# Side-chain preferences of an antibody Fv against a bacterial DUF4258 protein

The starting design was an antibody Fv that sat against a bacterial DUF4258 domain-containing protein mainly through three loops: CDR-H2 and CDR-H3 of the heavy chain (HC), and CDR-L3 of the light chain (LC). All structures and outcomes here were computed, and remain plausible but untested predictions.

Target: MKTALDLRSIDWERHVLERLLQRSIPREAVIEVLKIGECIEDYPDDRPFPSGLFLGWHGGKPLHVVVALNELAPRLFIITAYEPDLKHFEPDFRTRRGQ

Starting design: VH: EVQLVESGGGLVQPGRSLRLSCTASGFTFSSYNMSWVRQAPGKGLEWVAEIENHKKLYHTEYAESVKGRFTISRDDSKSIVYLQMNSLRTEDTALYYCTRIGIMFVPLLNKLARTMDVWGKGTTVTVSS VL: DIQMTQSPSSVSASVGDRVTITCRASQSIGHSLNWYQQKPGKAPKLLIYAASTLQSGVPSRFSGSGSGTDFTLTISSLQPEDFASYFCQQYLSIARTFGGGTKVEME

A model of the two together, with the target as the first chain:
């Protein structure tokens, strides 16, 4: 995932904002992960646009952000964000269990 | 060819349980969110539940009418989505459809749309004494 | 939840007629509206997404318009295969509510 991020180029869908509120994740935390976080999985075949999973940290807790990128515009679409758990990830929060 | 095939419907008494299955084929199942929609006889469509793909850690959402009684789950290795229906009521009587959630780019709006772009034929659940 | 009010509940029409179906949201949903067609005994089929964008393979006699709270599905010249029920659906919020449906039937 390219790191050419522009805050004016981020799309925030209502249902995504609703989920962020339910999960107590502020938009600022999502933006921070996109700016300084690590892309830990790449999904180049996702439709309509390629996407990636980013790992970052907010308030000492891990945060995963899934984004899709229209490289031509460019524009980022926030797909989801969540605090990863140890059921699905190793303690480094970048390695999926059973991989 | 993209297909969704539901099974597990039947006649059950109120208070009992039933599990529906939906088998997917013809697409990369693990990349899609999946949903259940029901239609009571002679009535309109009602969204029931949705389960997100593995990238979103299989997060689930439910309609208020079924929350606490129904559980959606999936098995990506078998390409199956399930709906566990507990404490069934007569008002749960319906044809239950499995659906795939499609994500579409809308160039004029520069936005994503979310659709139910693939539907199964449905499986009938009748809750009656 | 966002309520979707659809009207009319049914319409009797003849082949060749222009048919208009409306859908109203209880709050602004921008363009976050889909239309589905359901023929008798069949599963629904996606017709239009994002208020006005035709799904691939949908005939151009179908069109959608509107934004905010008021939306319209129009069939410019009704064909025999268009006798069906039509449902709007909002996707702005997590709870993806449908309108009550409009049955288009032969006069």
């Amino acid at each position: 995932m390219k790191t050419a991020l522009d805050l004016r180029s981020i799309d925030w869908e209502r249902h995504v904002l609703e989920r962020l509120l339910q999960r107590s994740i502020p938009r600022e935390a999502v933006i921070e992960v996109l700016k300084i976080g690590e892309c830990i999985e790449d999904y180049p075949d996702d439709r309509p646009f390629p996407s990636g999973l980013f790992l970052g940290w907010h308030g000492g807790k891990p945060l995963h952000v899934v984004v899709a990128l229209n490289e031509l515009a460019p524009r980022l679409f926030i797909i989801t964000a969540y605090e990863p758990d140890l059921k699905h990830f190793e303690p480094d929060f970048r390695t999926r269990r059973g991989q | 060819e993209v297909q969704l095939v539901e099974s597990g419907g039947g006649l059950v008494q109120p208070g009992r349980s039933l599990r529906l299955s939906c088998t997917a084929s013809g697409f990369t199942f693990s990349s899609y969110n999946m949903s259940w929609v029901r239609q009571a006889p002679g009535k309109g469509l009602e969204w029931v539940a949705e389960i997100e793909n593995h990238k979103k850690l299989y997060h689930t959402e439910y309609a208020e009418s079924v929350k606490g009684r129904f559980t959606i789950s999936r098995d990506d290795s078998k390409s199956i989505v399930y709906l566990q229906m507990n404490s069934l009521r007569t008002e749960d009587t319906a044809l239950y459809y499995c659906t795939r959630i499609g994500i579409m780019f809308v160039p004029l709006l520069n936005k994503l749309a979310r659709t139910m772009d693939v539907w199964g034929k449905g499986t009938t659940v009748t809750v009656s004494s | 939840d966002i309520q979707m009010t659809q009207s009319p509940s049914s319409v009797s029409a003849s082949v060749g007629d222009r048919v208009t179906i409306t859908c109203r949201a209880s709050q602004s949903i921008g363009h976050s509206l889909n239309w589905y067609q359901q023929k008798p005994g069949k599963a629904p089929k996606l017709l239009i997404y994002a208020a006005s964008t035709l799904q691939s393979g949908v005939p151009s006699r179908f069109s959608g318009s509107g934004s905010g709270t008021d939306f319209t599905l129009t069939i410019s010249s009704l064909q025999p295969e268009d006798f069906a029920s039509y449902f709007c659906q909002q996707y702005l919020s997590i709870a993806r509510t449908f309108g009550g449906g409009t049955k288009v039937e032969m006069e």

Numbering is sequential along each chain, and residues without an HC or LC label belong to the target. CDR-H2 formed salt bridges with R19 and D46 and rested against Y82, H88 and F89. CDR-H3 covered a hydrophobic patch of P48, F49 and F77, while CDR-L3 lay along the helix bearing R14, H15 and E18.

## 1. HC Y58N

HC Y58, in CDR-H2, only grazed H88. The HC Y58N variant, set against the starting design, was predicted to be an equivalent binder and was not retained. The asparagine found no stable partner, suggesting that the ring had contributed little in this background.

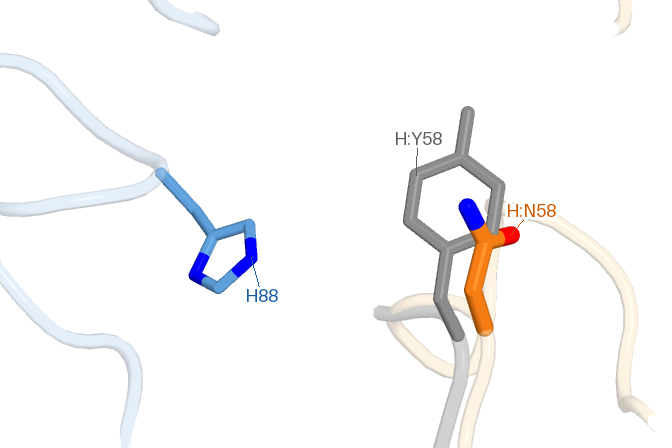
HC Y58N beside H88, with the old side chain in gray, the new one in orange and the target in blue. Each close-up shows one of several predicted models, with close polar atoms joined by dashes; only those that persist from model to model count as bonds in the text.

## 2. HC E52Y

HC E52, in CDR-H2, formed a salt bridge with R19. With HC E52Y, predicted binding worsened sharply, and the mutation was dropped. The variant could not be placed reliably on the target, so its contacts were unknown. Exchanging a charge partner of R19 for a bulky neutral ring was a plausible cause.

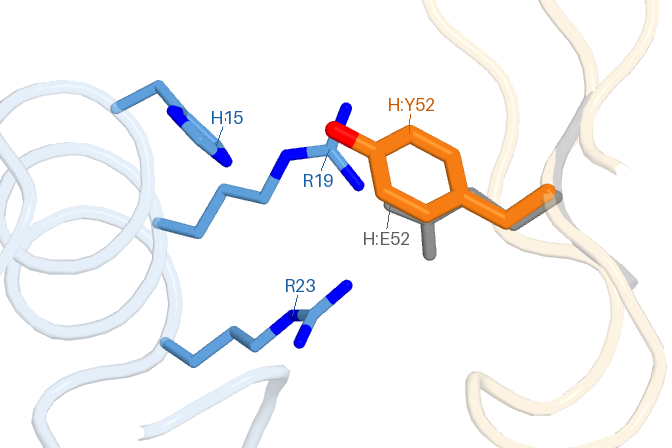
HC E52Y, laid onto the earlier design's pose, with H15, R19 and R23.

## 3. HC H54G, LC S93G and LC I94A

This round shortened three side chains. HC H54 had made a backbone hydrogen bond with R96, and LC S93 had brushed H15 and E18. LC I94 had lain against H15, E18 and R19, with a backbone hydrogen bond to E18.

In the model, the variant engaged the target about as strongly as the running best did, and it was set aside. Only faint contacts remained, from HC G54 to R96 and from both LC positions to H15, and HC R114 also lost its packing against H15. These interactions may have mattered little, although opposing effects could have cancelled.

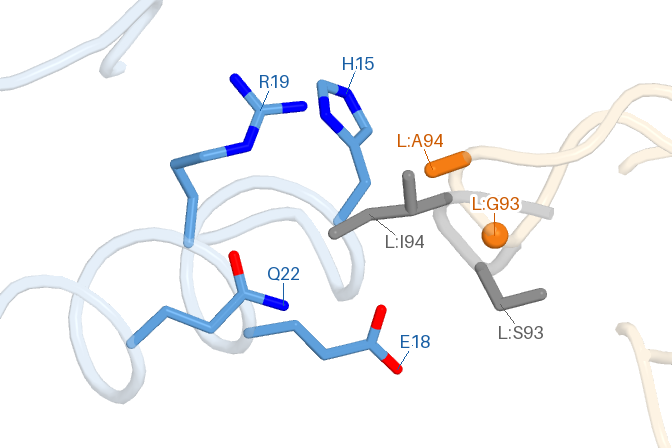
LC I94A and LC S93G with H15, E18, R19 and Q22.

## 4. HC L112E

HC L112, in CDR-H3, rested on P48, F49 and F77. Under HC L112E, the interface was predicted to become weaker, so leucine stayed. Glutamate kept only the P48 contact, while the HC N110 hydrogen bond to R75 and the HC K111 salt bridge to D11 disappeared. A carboxylate is costly to bury, and probably unsettled the loop on this nonpolar patch.

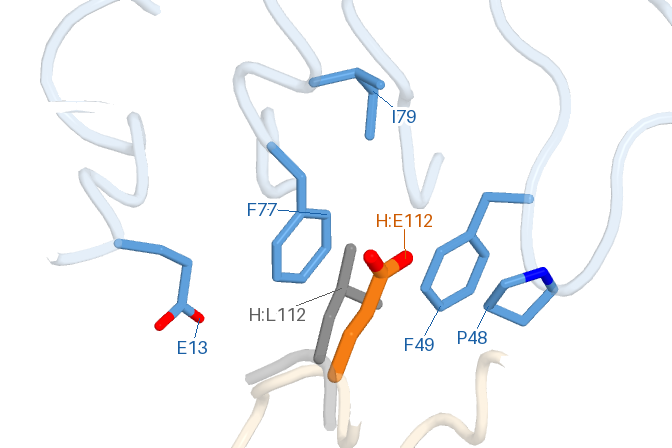
HC L112E with E13, P48, F49, F77 and I79.

## 5. HC K56E

HC K56, in CDR-H2, lay against the strand residues I79 and T80. The HC K56E variant was a far stronger predicted binder and became the running best. Glutamate touched the same two residues, and HC Y58 now settled against H88. These small changes did not explain so large a gain, though the surroundings may have suited a shorter or negatively charged side chain.

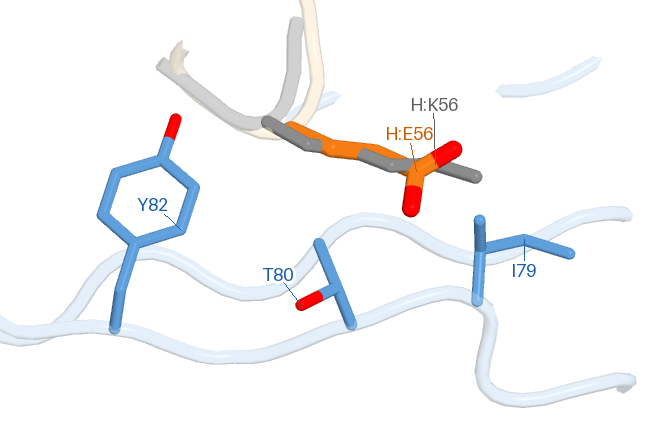
HC K56E with I79, T80 and Y82.

## 6. HC F105Y

HC F105, in CDR-H3, covered P48, F49 and F77. With HC F105Y, computed binding held, and the running best was unchanged. Tyrosine met the same three residues, suggesting that the ring did the work and the hydroxyl was merely accommodated.

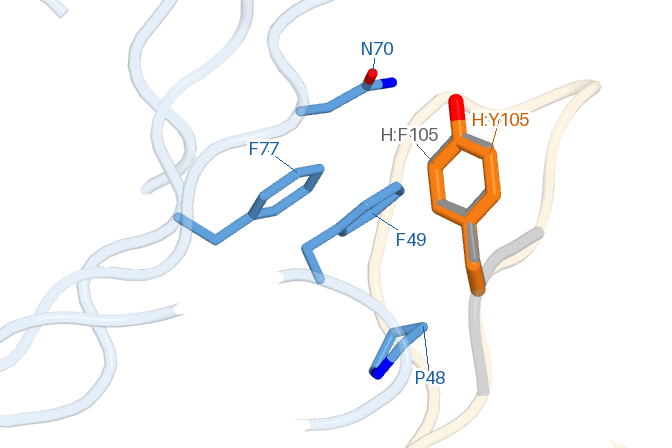
HC F105Y with P48, F49, N70 and F77.

## 7. HC K55N, HC N110I and LC I94V

One residue changed in each main loop. HC K55 had leaned on Y43, formed a salt bridge with D46 and made a backbone hydrogen bond with Y82. HC N110 had met R75 through packing and a backbone hydrogen bond, and LC I94 had rested on H15.

The variant was predicted to engage the target far less strongly than the running best did, and was discarded. HC N55 hydrogen-bonded to Y43 and contacted V66, but lacked the links to D46 and Y82. HC I110 kept only its packing, and LC V94 skimmed H15 and R19. Nearby, HC E56 lost its packing against I79, as did HC Y58 against H88. The missing salt bridge was a reasonable suspect, but none of these mutations was tested alone.

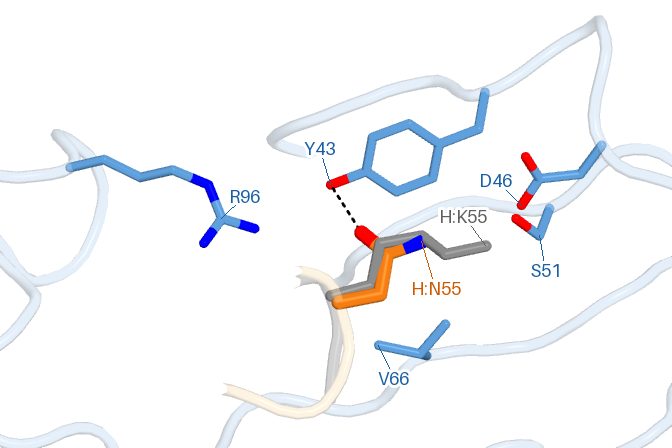
HC K55N with Y43, D46, S51, V66 and R96.

## 8. LC S93N

LC S93, in CDR-L3, made glancing contact with H15 and E18. Under LC S93N, the modelled interface became neither stronger nor weaker, and serine was kept. Asparagine scarcely reached E18, consistent with a peripheral position. Elsewhere, HC H59 gained contact with R19, while HC K55 lost its hydrogen bond to Y82 and HC Y58 its packing against H88.

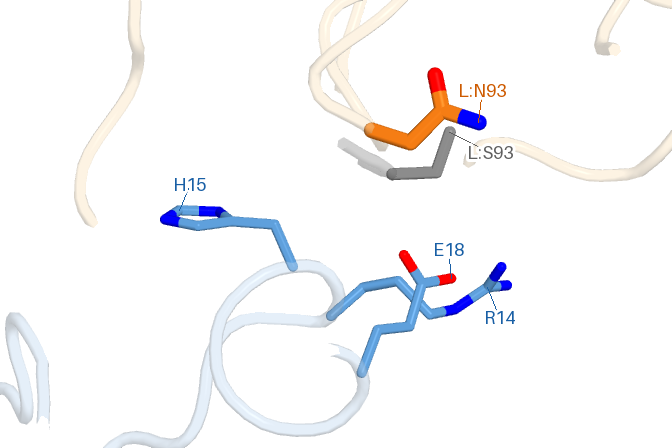
LC S93N with R14, H15 and E18.

## 9. HC L57F, HC H59F and LC Q27G

In CDR-H2, HC L57 had nestled against Y82, H88 and F89, and HC H59 had touched and hydrogen-bonded to R23. LC Q27, in CDR-L1, had hydrogen-bonded to R14. The triple variant was expected to engage the target about as strongly as the running best did, and was not carried forward.

HC F57 added contacts with P84 and D85, and HC F59 lay against R23 and Y82. Both hydrogen bonds were lost, however, along with the packing of HC Y58 against H88. Broader aromatic contact may simply have offset these losses.

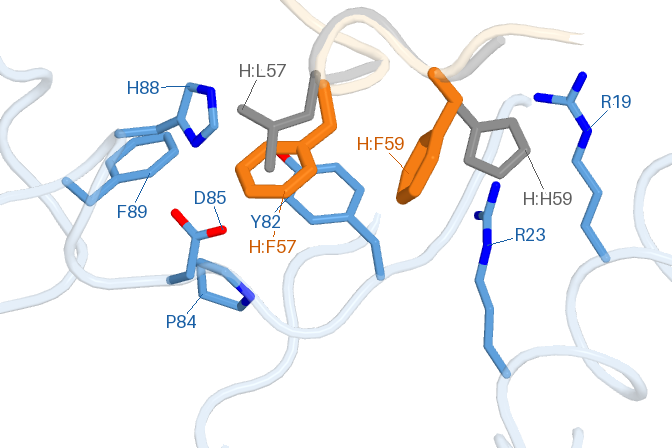
HC L57F and HC H59F with R19, R23, Y82, P84, D85, H88 and F89.

## 10. HC L112I

In the running best, HC L112 contacted F49 and F77. The HC L112I variant was a weaker predicted binder and was rejected. Isoleucine kept F77 but met E13 in place of F49. Both replacements at this position thus lost F49, suggesting that the patch required leucine's shape as well as its hydrophobicity.

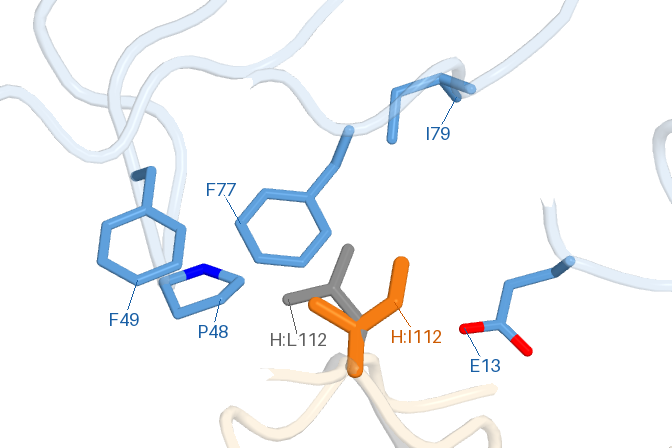
HC L112I with E13, P48, F49, F77 and I79.

## 11. HC N110D

HC N110, in CDR-H3, lay against R75 and shared a backbone hydrogen bond with it. Predicted binding held with HC N110D, which was not adopted. Aspartate preserved the packing and traded the hydrogen bond for a salt bridge. That loss, together with the cost of stripping water from the charges, may have cancelled any benefit.

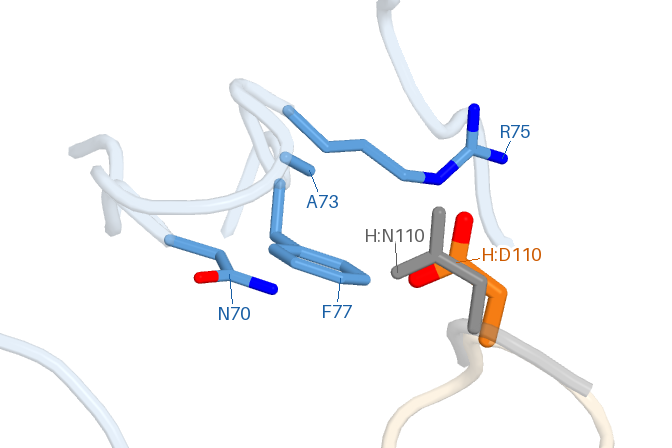
HC N110D with N70, A73, R75 and F77.

## 12. HC H54R

HC H54, in CDR-H2, met the loop residue R96 through a backbone hydrogen bond. In the model, the HC H54R variant engaged the target more strongly than the running best did, and replaced it. Arginine kept the bond and added packing against R96, despite bringing two positive charges close. Arginines can stack against one another, and the extra contact presumably outweighed the repulsion.

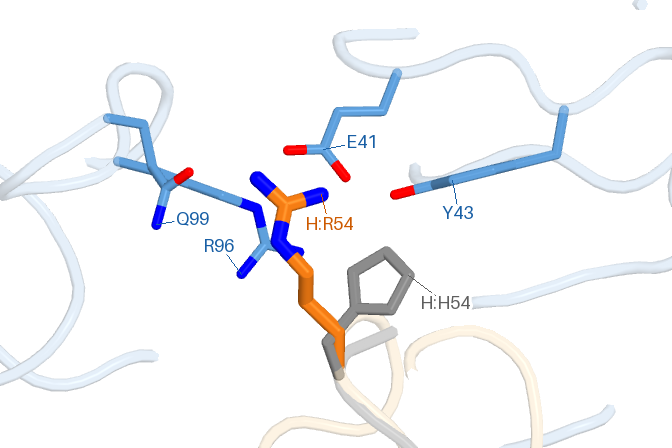
HC H54R with E41, Y43, R96 and Q99.

## 13. HC F105Y

HC F105Y was now tested alongside HC R54, in a design where the phenylalanine still covered P48, F49 and F77. The interface was predicted to become neither stronger nor weaker, and the running best stood. Tyrosine again preserved all three contacts, so the two rings appeared interchangeable.

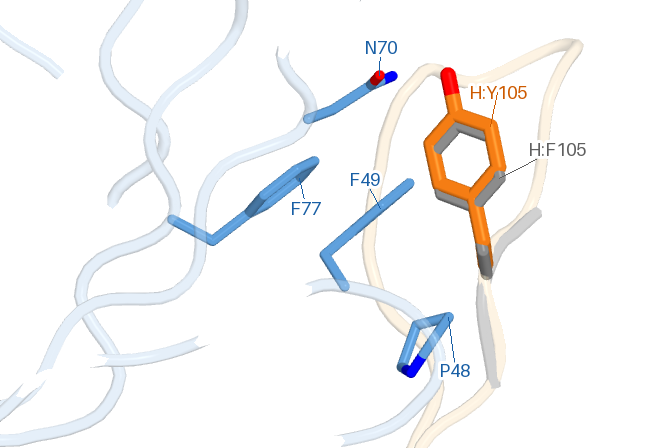
HC F105Y beside P48, F49, N70 and F77.

## 14. HC F105Y, HC R114Y and LC L92D

In CDR-H3, HC F105 had occupied the hydrophobic patch, and HC R114 had touched and hydrogen-bonded to H15. In CDR-L3, LC L92 had rested on R14, its backbone hydrogen-bonded to that of H15. Set against the running best, the variant was a stronger predicted binder, and all three mutations were carried forward.

HC Y105 kept its contacts, and HC Y114 lay against H15 without the hydrogen bond. LC D92 retained leucine's interactions and added a salt bridge to R14, while HC K111 gained one to E13. Because HC F105Y alone had been neutral, the gain probably involved one or both of the other mutations, perhaps through these new charge pairs.

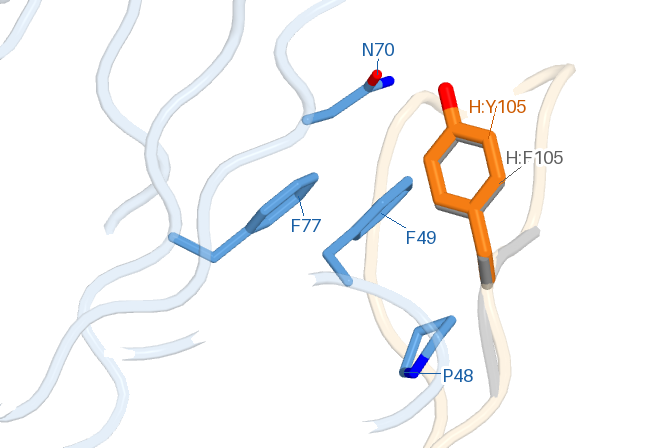
HC F105Y among P48, F49, N70 and F77.

## 15. HC Y58L

HC Y58 rested against H88 in the running best. With HC Y58L, predicted binding worsened, and tyrosine was retained. Leucine hardly reached H88. The contrast with the neutral HC Y58N of round 1 suggested that the ring mattered only once it was seated against the histidine.

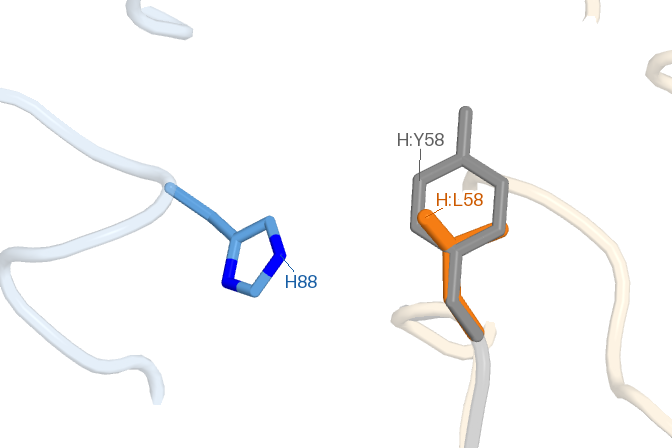
HC Y58L beside H88.

## The best design and the target's preferences

The best design came from round 14 and carried HC H54R, HC K56E, HC F105Y, HC R114Y and LC L92D. Its interface was modelled with confidence, and its predicted binding far exceeded that of the starting design.

Final design: VH: EVQLVESGGGLVQPGRSLRLSCTASGFTFSSYNMSWVRQAPGKGLEWVAEIENRKELYHTEYAESVKGRFTISRDDSKSIVYLQMNSLRTEDTALYYCTRIGIMYVPLLNKLAYTMDVWGKGTTVTVSS VL: DIQMTQSPSSVSASVGDRVTITCRASQSIGHSLNWYQQKPGKAPKLLIYAASTLQSGVPSRFSGSGSGTDFTLTISSLQPEDFASYFCQQYDSIARTFGGGTKVEME

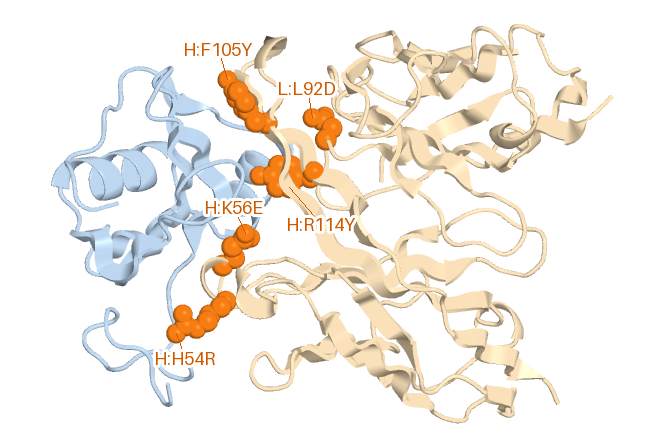
The final complex, with the target in pale blue, the binder in pale orange and the side chains that differ from the start as orange spheres.

In CDR-H2, the predictions favored glutamate at HC 52, paired with R19 and R23 in the final design, and strongly favored glutamate over lysine at HC 56, beside I79 and T80. They also preferred arginine at HC 54 against R96 and tyrosine at HC 58 against H88. In CDR-H3, the hydrophobic patch was best served by leucine at HC 112 and either phenylalanine or tyrosine at HC 105. Support for lysine at HC 55 near D46, tyrosine at HC 114 on H15 and aspartate at LC 92 beside R14 came only from combined mutations.

HC 110 accepted aspartate and LC 93 accepted asparagine without predicted gain. The changes to avoid, according to the model, were a bulky neutral ring at HC 52, an acidic or β-branched residue at HC 112, and removal of the HC 58 ring once it lay against H88.